Designing a minibinder against a bacterial C-methyltransferase domain-containing protein

The target is a bacterial C-methyltransferase domain-containing protein, possibly a single domain of it.

Target sequence: MNSFMESLRDVERKVDHLLKAQRIVIFGASSGGLQALEMLNNLNKSPSFFTDNDQGKWEKYVNGIRVVPPTELKVIDPDVIIIGSKVYEDEMMEQLSSYGLRDRAYSLDFLELLLMGKFLSRLFEKLR

Starting binder sequence: MEELEKRALRALRKFEKENPELVKELRENDPDGFIIVLVGIVAAETGDPRLKRFHDILVKRFQ

Predicted complex (target, then binder):
Amino acid sequence: MNSFMESLRDVERKVDHLLKAQRIVIFGASSGGLQALEMLNNLNKSPSFFTDNDQGKWEKYVNGIRVVPPTELKVIDPDVIIIGSKVYEDEMMEQLSSYGLRDRAYSLDFLELLLMGKFLSRLFEKLR
Amino acid sequence: MEELEKRALRALRKFEKENPELVKELRENDPDGFIIVLVGIVAAETGDPRLKRFHDILVKRFQ
Repeated sequence: MNSFMESLRDVERKVDHLLKAQRIVIFGASSGGLQALEMLNNLNKSPSFFTDNDQGKWEKYVNGIRVVPPTELKVIDPDVIIIGSKVYEDEMMEQLSSYGLRDRAYSLDFLELLLMGKFLSRLFEKLR
Repeated sequence: MEELEKRALRALRKFEKENPELVKELRENDPDGFIIVLVGIVAAETGDPRLKRFHDILVKRFQ
């Protein structure tokens, strides 16, 4: 079953890309964004910023991380953007596409996959 | 949590100890199936719904 091994290698490549990322932004500074933050922390990563469409959140801090206007994303030029909402994922992806940044976007579901893959890899390493 | 990790690891070691010929055959001849079996054991032992969904996806893709 070579396709399962190819899927694992694709996950590993995406994990490597995330681990090499220097500037990570979480899009969404509410419950989904906090879930994304927790998952990133479990991968030993920290976002540089949150961003959110709600003006009331701009320039405030969520868990010590500044929330920036989405229009700053073009200047920030993040390596990775985590979509902090399953409900609004499609709309957020379309918004990032308008900035030319869709190819840098990772979903919450993908982050869950990475986290589970890391956990399983550690278990299988210890099984030896 | 470390306690869940330890329980999962104990269940995996028990499976290998109780099924040495199956483990040898899977490792050598069906490594994808071996991984799927191990993920299934971990999902069952931990009760983690994310691992159960992942296992279900793997089973469907590689039937």

All structures and binding effects described here come from computation rather than experiment.

1. The first candidate combines A8S, V42E and R61A. In the starting binder, A8 packs against target L123, V42 meets target L120 and L123, and R61 grazes target S7. Predicted affinity decreases, and the complex cannot be modelled reliably. Placing a charged glutamate against two leucines is a plausible cause, although the three mutations are not tested separately.

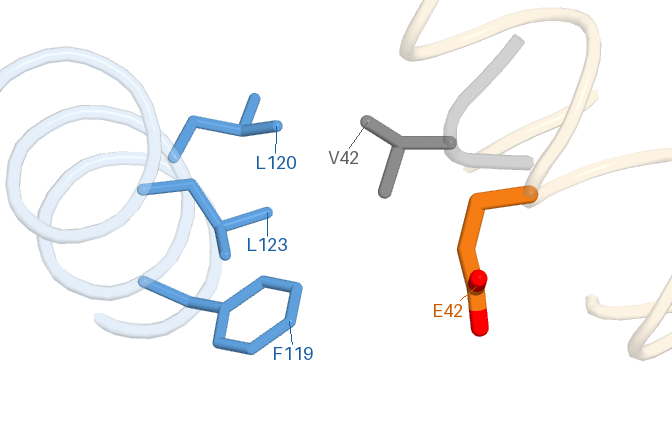
V42E near target F119, L120 and L123, with the variant superimposed on the earlier pose and the old side chain gray, the new one orange and target residues blue. Each close-up shows one of several predicted models, with close polar atoms joined by dashes; the text follows the consensus of the predictions, so the two can differ.

2. E5I replaces a glutamate in binder helix 1 that lies against target F119 and K126 and forms salt bridges with target R122 and K126. The mutation is predicted to weaken binding, leaving the binder's placement uncertain. Isoleucine could supply nonpolar contact, but it cannot pair with the two positive charges, which probably accounts for the loss.

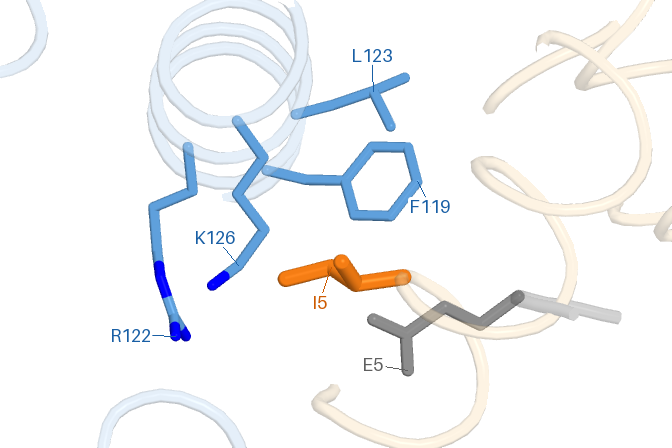
E5I with target F119, R122, L123 and K126.

3. L38F, L51V and L58I alter three binder leucines. L38 contacts target F124, L51 contacts target M116, F119 and L120, and L58 contacts target F4. This candidate is predicted to bind worse and has no dependable pose. All three replacements remain hydrophobic, so size and branching may matter somewhere in this set.

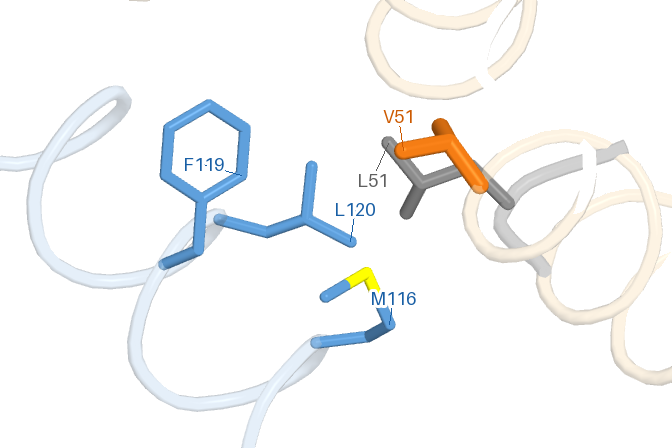
L51V with target M116, F119 and L120.

4. L58H changes only the helix 4 leucine that rests on target F4. The result is a predicted loss, with no well-defined complex. Histidine is more polar and differently shaped, and it may be a poor substitute for leucine beside the phenyl ring.

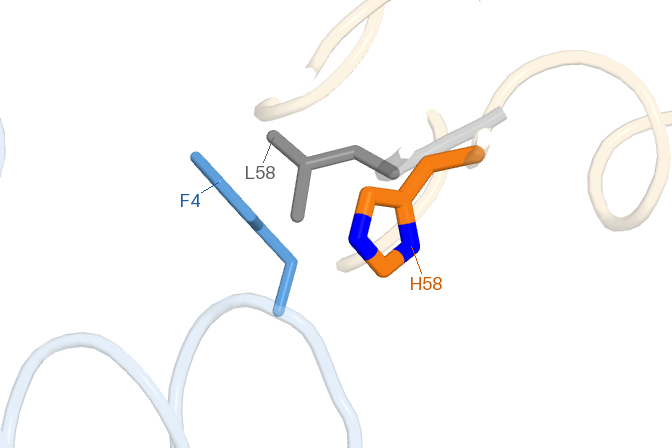
L58H with target F4.

5. R13N shortens a helix 1 side chain that hydrogen-bonds to the backbone of target K126. Predicted affinity decreases, and no reliable binding arrangement emerges. Asparagine can donate hydrogen bonds, but probably cannot reach as far as arginine. Its lower helix propensity may also contribute.

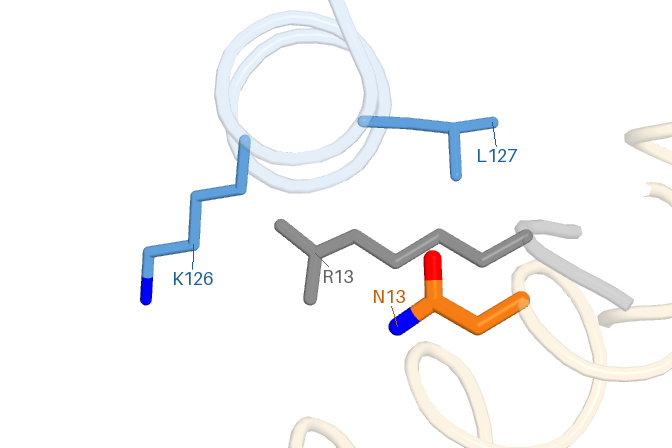
R13N with target K126 and L127.

6. F54L removes an aromatic ring from binder helix 4, where it packs against target L113 and L120. The mutation is predicted to strengthen binding. L54 keeps the contact with L113 but loses that with L120, so added contact does not explain the gain. A smaller side chain may let the helices settle together more easily. This candidate becomes the parent sequence, the basis for further mutation and comparison.

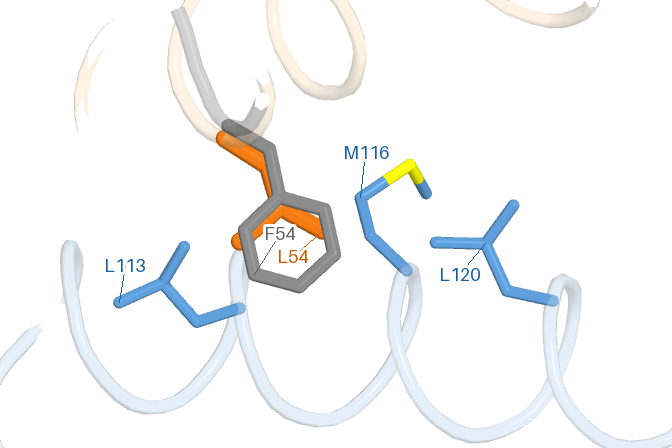
F54L with target L113, M116 and L120.

7. D32R, I35S and I41V all fall in binder helix 3. In the parent sequence, D32 brushes target S3, I35 packs against target F4 and F124, and I41 makes no consistent target contact. Predicted affinity decreases sharply, and the pose becomes uncertain. Losing the hydrophobic side chain that spans two phenylalanines is a reasonable suspect, though the other mutations may share responsibility.

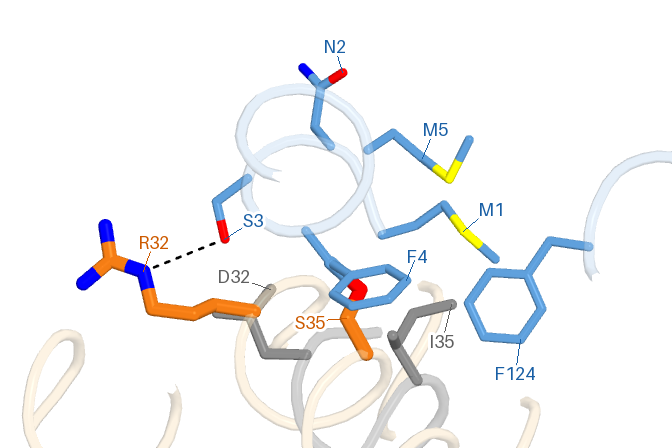
D32R and I35S with target residues including S3, F4 and F124.

8. The next candidate combines I35S and L51V with the reversion L54F. Binder I35 touches target F4 and F124, L51 touches target M116, F119 and L120, and L54 touches target L113. It is predicted to bind much worse, with no trustworthy model of the complex. Two nonpolar side chains shrink while the less favorable phenylalanine returns. Each mutation could contribute, but neither I35S nor L51V is isolated.

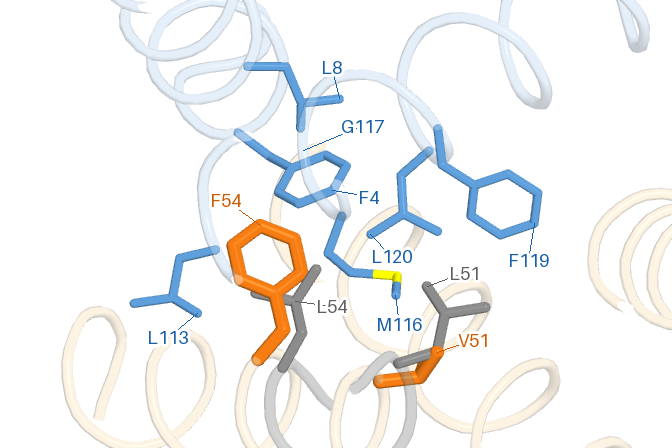
L54F and L51V with target residues including L113, M116, F119 and L120.

9. D32N, V39S and I57A are introduced together. Binder V39 packs against target L120 and F124, while D32 and I57 make only glancing contact with target S3 and L113, respectively. The outcome is a large predicted gain. N32 has no persistent contact, S39 retains L120, and A57 packs against L113. Elsewhere, binder L4, F34 and L54 gain contacts with target F119, F124 and M116, respectively, while binder V42 and L51 lose target L120. Smaller side chains may allow the interface to reseat, but no single mutation can be credited. All three enter the parent sequence.

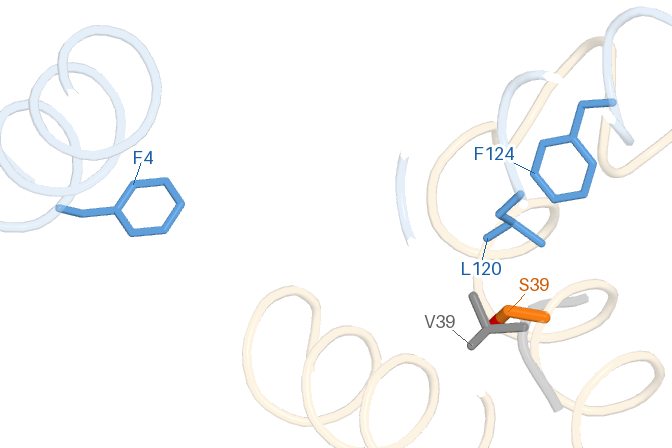
V39S with target F4, L120 and F124.

10. R61F changes a residue near the end of binder helix 4 that now contacts target L8. Predicted affinity increases. F61 keeps that contact and adds target F4 and S7. A broad, uncharged ring appears to cover this largely nonpolar face of the target's N-terminal helix better than arginine does. The mutation is carried forward.

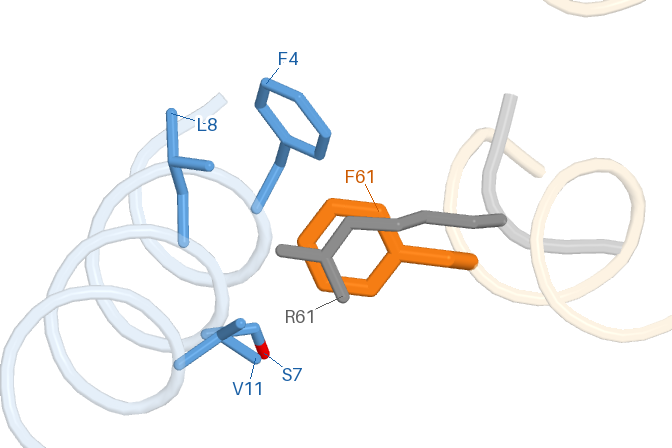
R61F with target F4, S7, L8 and V11.

11. F34K replaces the helix 3 phenylalanine that packs against target F124. The change is predicted to be severely damaging, and the binder has no reliable placement. Lysine removes an aromatic contact and brings a charge to a hydrophobic patch, either of which could be costly.

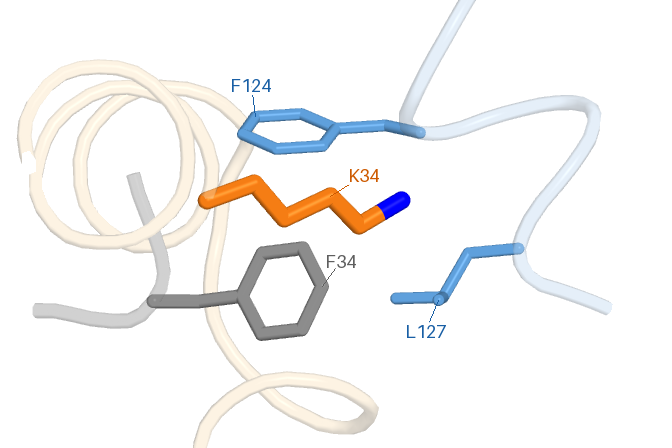
F34K near target F124 and L127, with the variant superimposed on the earlier pose.

12. This candidate carries L12M, R27F and L58V. Binder L12 packs against target L123 and F124, whereas R27 lightly touches target L127 and L58 lightly touches target L120. A large predicted loss follows, without a well-defined pose. Flexible methionine may fit less well than leucine, and valine is less favorable in a helix, but the individual effects remain unresolved.

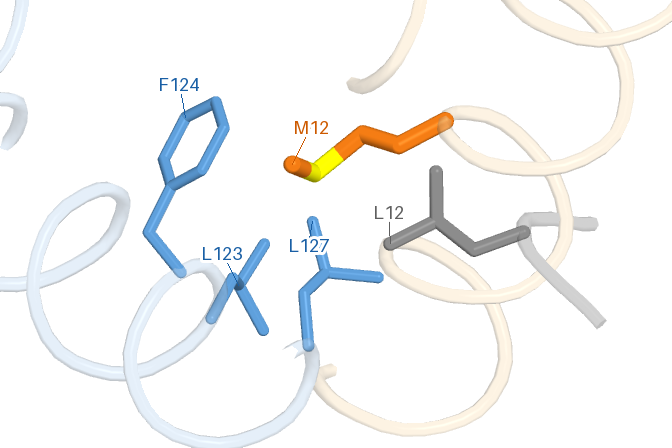
L12M with target L123, F124 and L127.

13. A8L, L9F and R53Y enlarge two helix 1 residues and remove a charge from helix 4. Binder A8 contacts target F119 and L123, L9 contacts target K126 and L127, and R53 forms a salt bridge with target E112. Predicted affinity decreases greatly, and the complex is poorly defined. Crowding along helix 1, loss of the salt bridge, or both could be responsible.

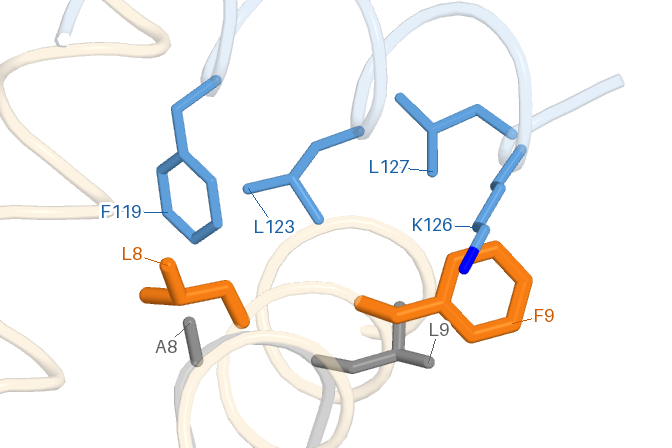
L9F and A8L with target F119, L123, K126 and L127.

14. E16N alters a helix 1 glutamate that only skims target L127. The mutation is predicted to be tolerated, with binding essentially unchanged. N16 makes no lasting target contact, suggesting that the glutamate contributes little at this edge of the interface. The parent sequence keeps E16.

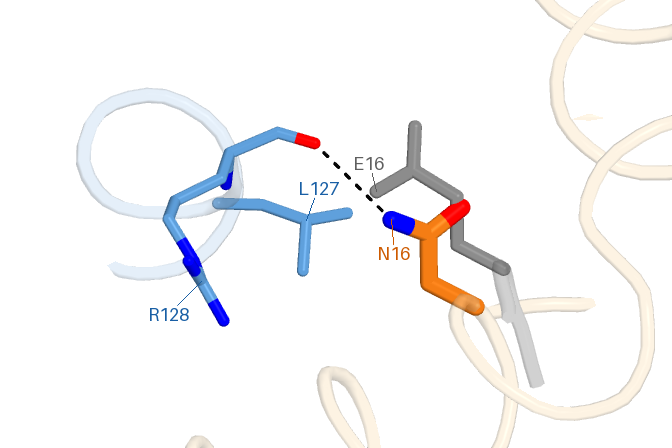
E16N with target L127 and R128.

15. A8R, L9S and R53M revisit binder A8, beside target F119 and L123, binder L9, beside target K126 and L127, and binder R53, paired with target E112. The combination is predicted to weaken binding substantially and gives no dependable pose. Like candidate 13, it enlarges position 8, replaces L9 and removes the salt bridge. The results are consistent with limited room at position 8, but cannot separate these explanations.

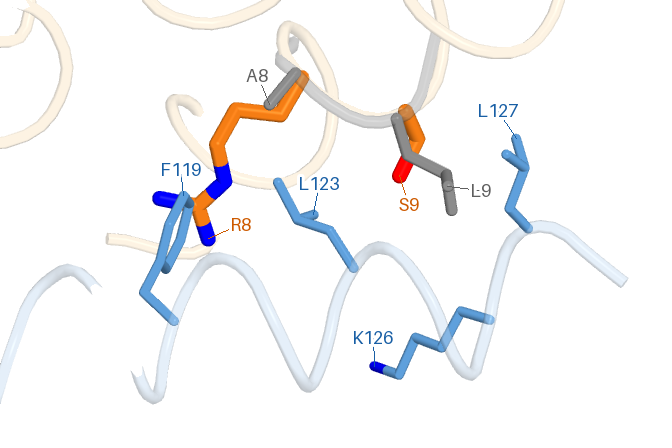
A8R and L9S near target F119, L123, K126 and L127, with the variant superimposed on the earlier pose.

16. R50V replaces a helix 4 arginine that lies against target E112 and M116. This candidate is predicted to bind far worse, and its orientation on the target is uncertain. Arginine offers a long aliphatic stem for the methionine and a positive charge near the glutamate. Valine probably lacks the reach, and has no charge to offer.

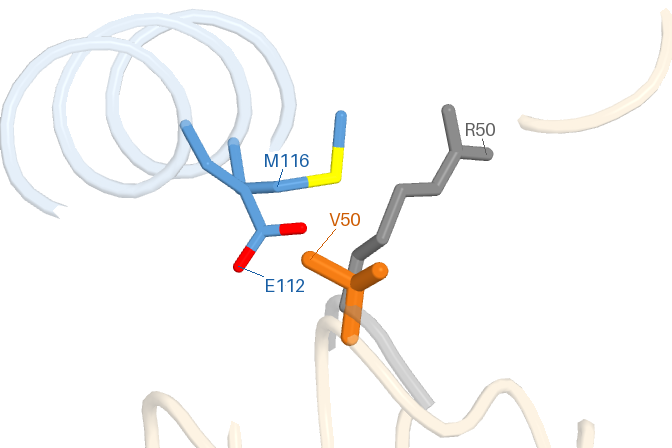
R50V near target E112 and M116, with the variant superimposed on the earlier pose.

17. A8G, E16K and A57W are made together. Binder A8 packs against target F119 and L123, E16 grazes target L127, and A57 contacts target L113. The combination is predicted to be advantageous. G8 only brushes L123, K16 packs against L127, and W57 reaches target V11 as well as L113. Binder R13 loses its hydrogen bond to the target K126 backbone, and binder R27 comes near the similarly charged target R128. Wider nonpolar coverage by tryptophan may outweigh these costs, although its contribution is not isolated. All three mutations join the parent sequence.

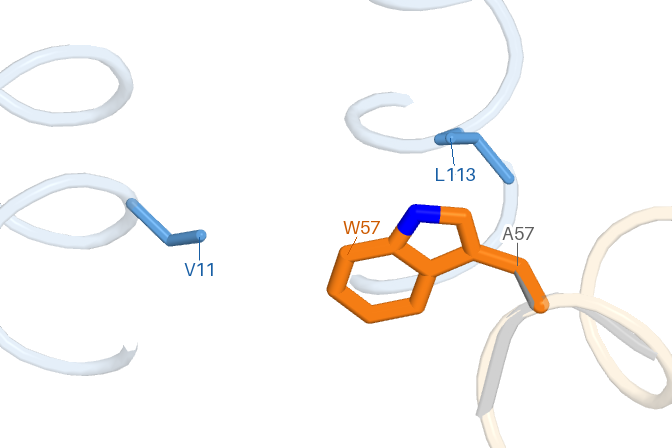
A57W with target V11 and L113.

18. M1Y changes the binder's N-terminal residue, which sits in a loop and packs against target F119. Predicted affinity decreases. Y1 contacts target N42, L115 and M116 instead, and binder L54 loses its contact with target G117. The new contacts apparently do not compensate for those given up.

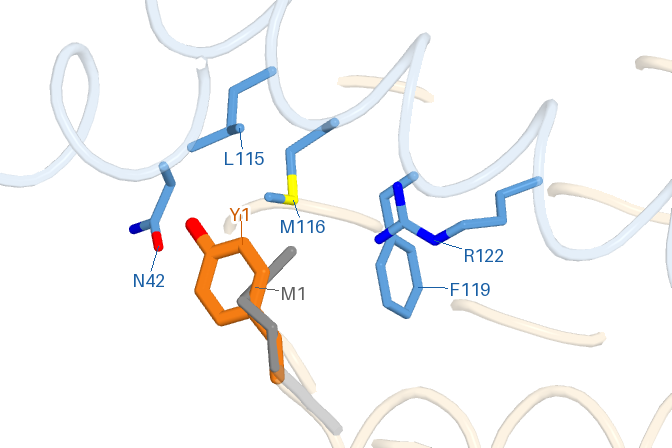
M1Y with target N42, L115, M116, F119 and R122.

19. F61V shrinks the binder side chain that now covers target F4, S7, L8 and V11. The mutation is predicted to weaken binding. V61 retains only F4. Together with candidate 10, this suggests that the position benefits from both nonpolar character and enough size to span the patch.

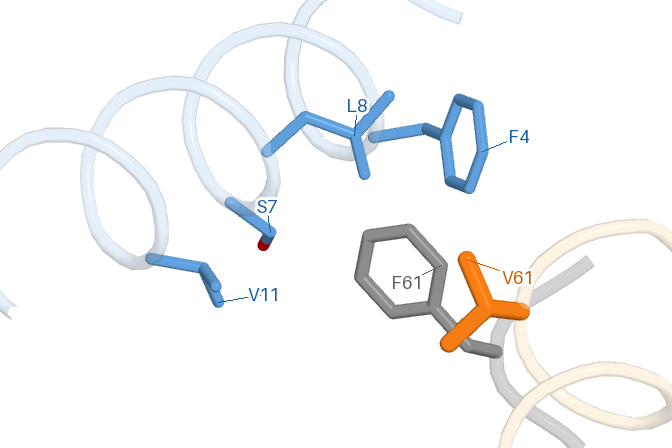
F61V with target F4, S7, L8 and V11.

The best design is candidate 17, which has a confidently modelled interface and is predicted to bind much better than the starting binder. It differs from the start by A8G, E16K, D32N, V39S, F54L, I57W and R61F.

Final binder sequence: MEELEKRGLRALRKFKKENPELVKELRENDPNGFIIVLSGIVAAETGDPRLKRLHDWLVKFFQ

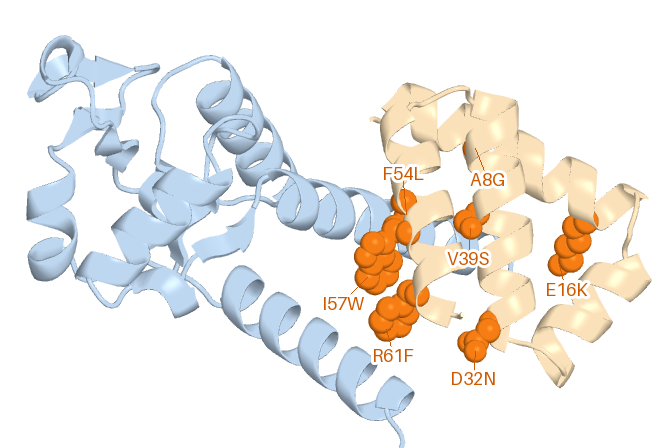
The final complex, with the target pale blue, the binder pale orange and side chains that differ from the start shown as orange spheres.

The predictions favor a binder that covers the nonpolar face of the target's C-terminal helix. Binder F34, L38 and L12 gather around target F124, L12 and V42 meet target L123, and M1, L4 and L51 meet target F119. Binder position 54, facing target L113, M116, G117 and L120, favors leucine over phenylalanine. The target's N-terminal helix offers a second patch, where a large aromatic side chain at binder position 61 covers F4, S7, L8 and V11. Tryptophan at 57 and small residues at 8 and 39 also belong to the best design, though their support comes only from combined mutations.

At the margins, the predictions favor complementary charges: binder E5 pairs with target K126, and binder R50 and R53 lie beside target E112, with the evidence for R53 less direct. They argue against lysine at 34, histidine at 58, tyrosine at 1, asparagine at 13, and short branched residues at 5, 50 or 61. More tentatively, they discourage bulk at 8, serine at 35 and charge at 42. Throughout, matching a side chain's size and chemistry to its site appears more useful than simply adding hydrophobic bulk.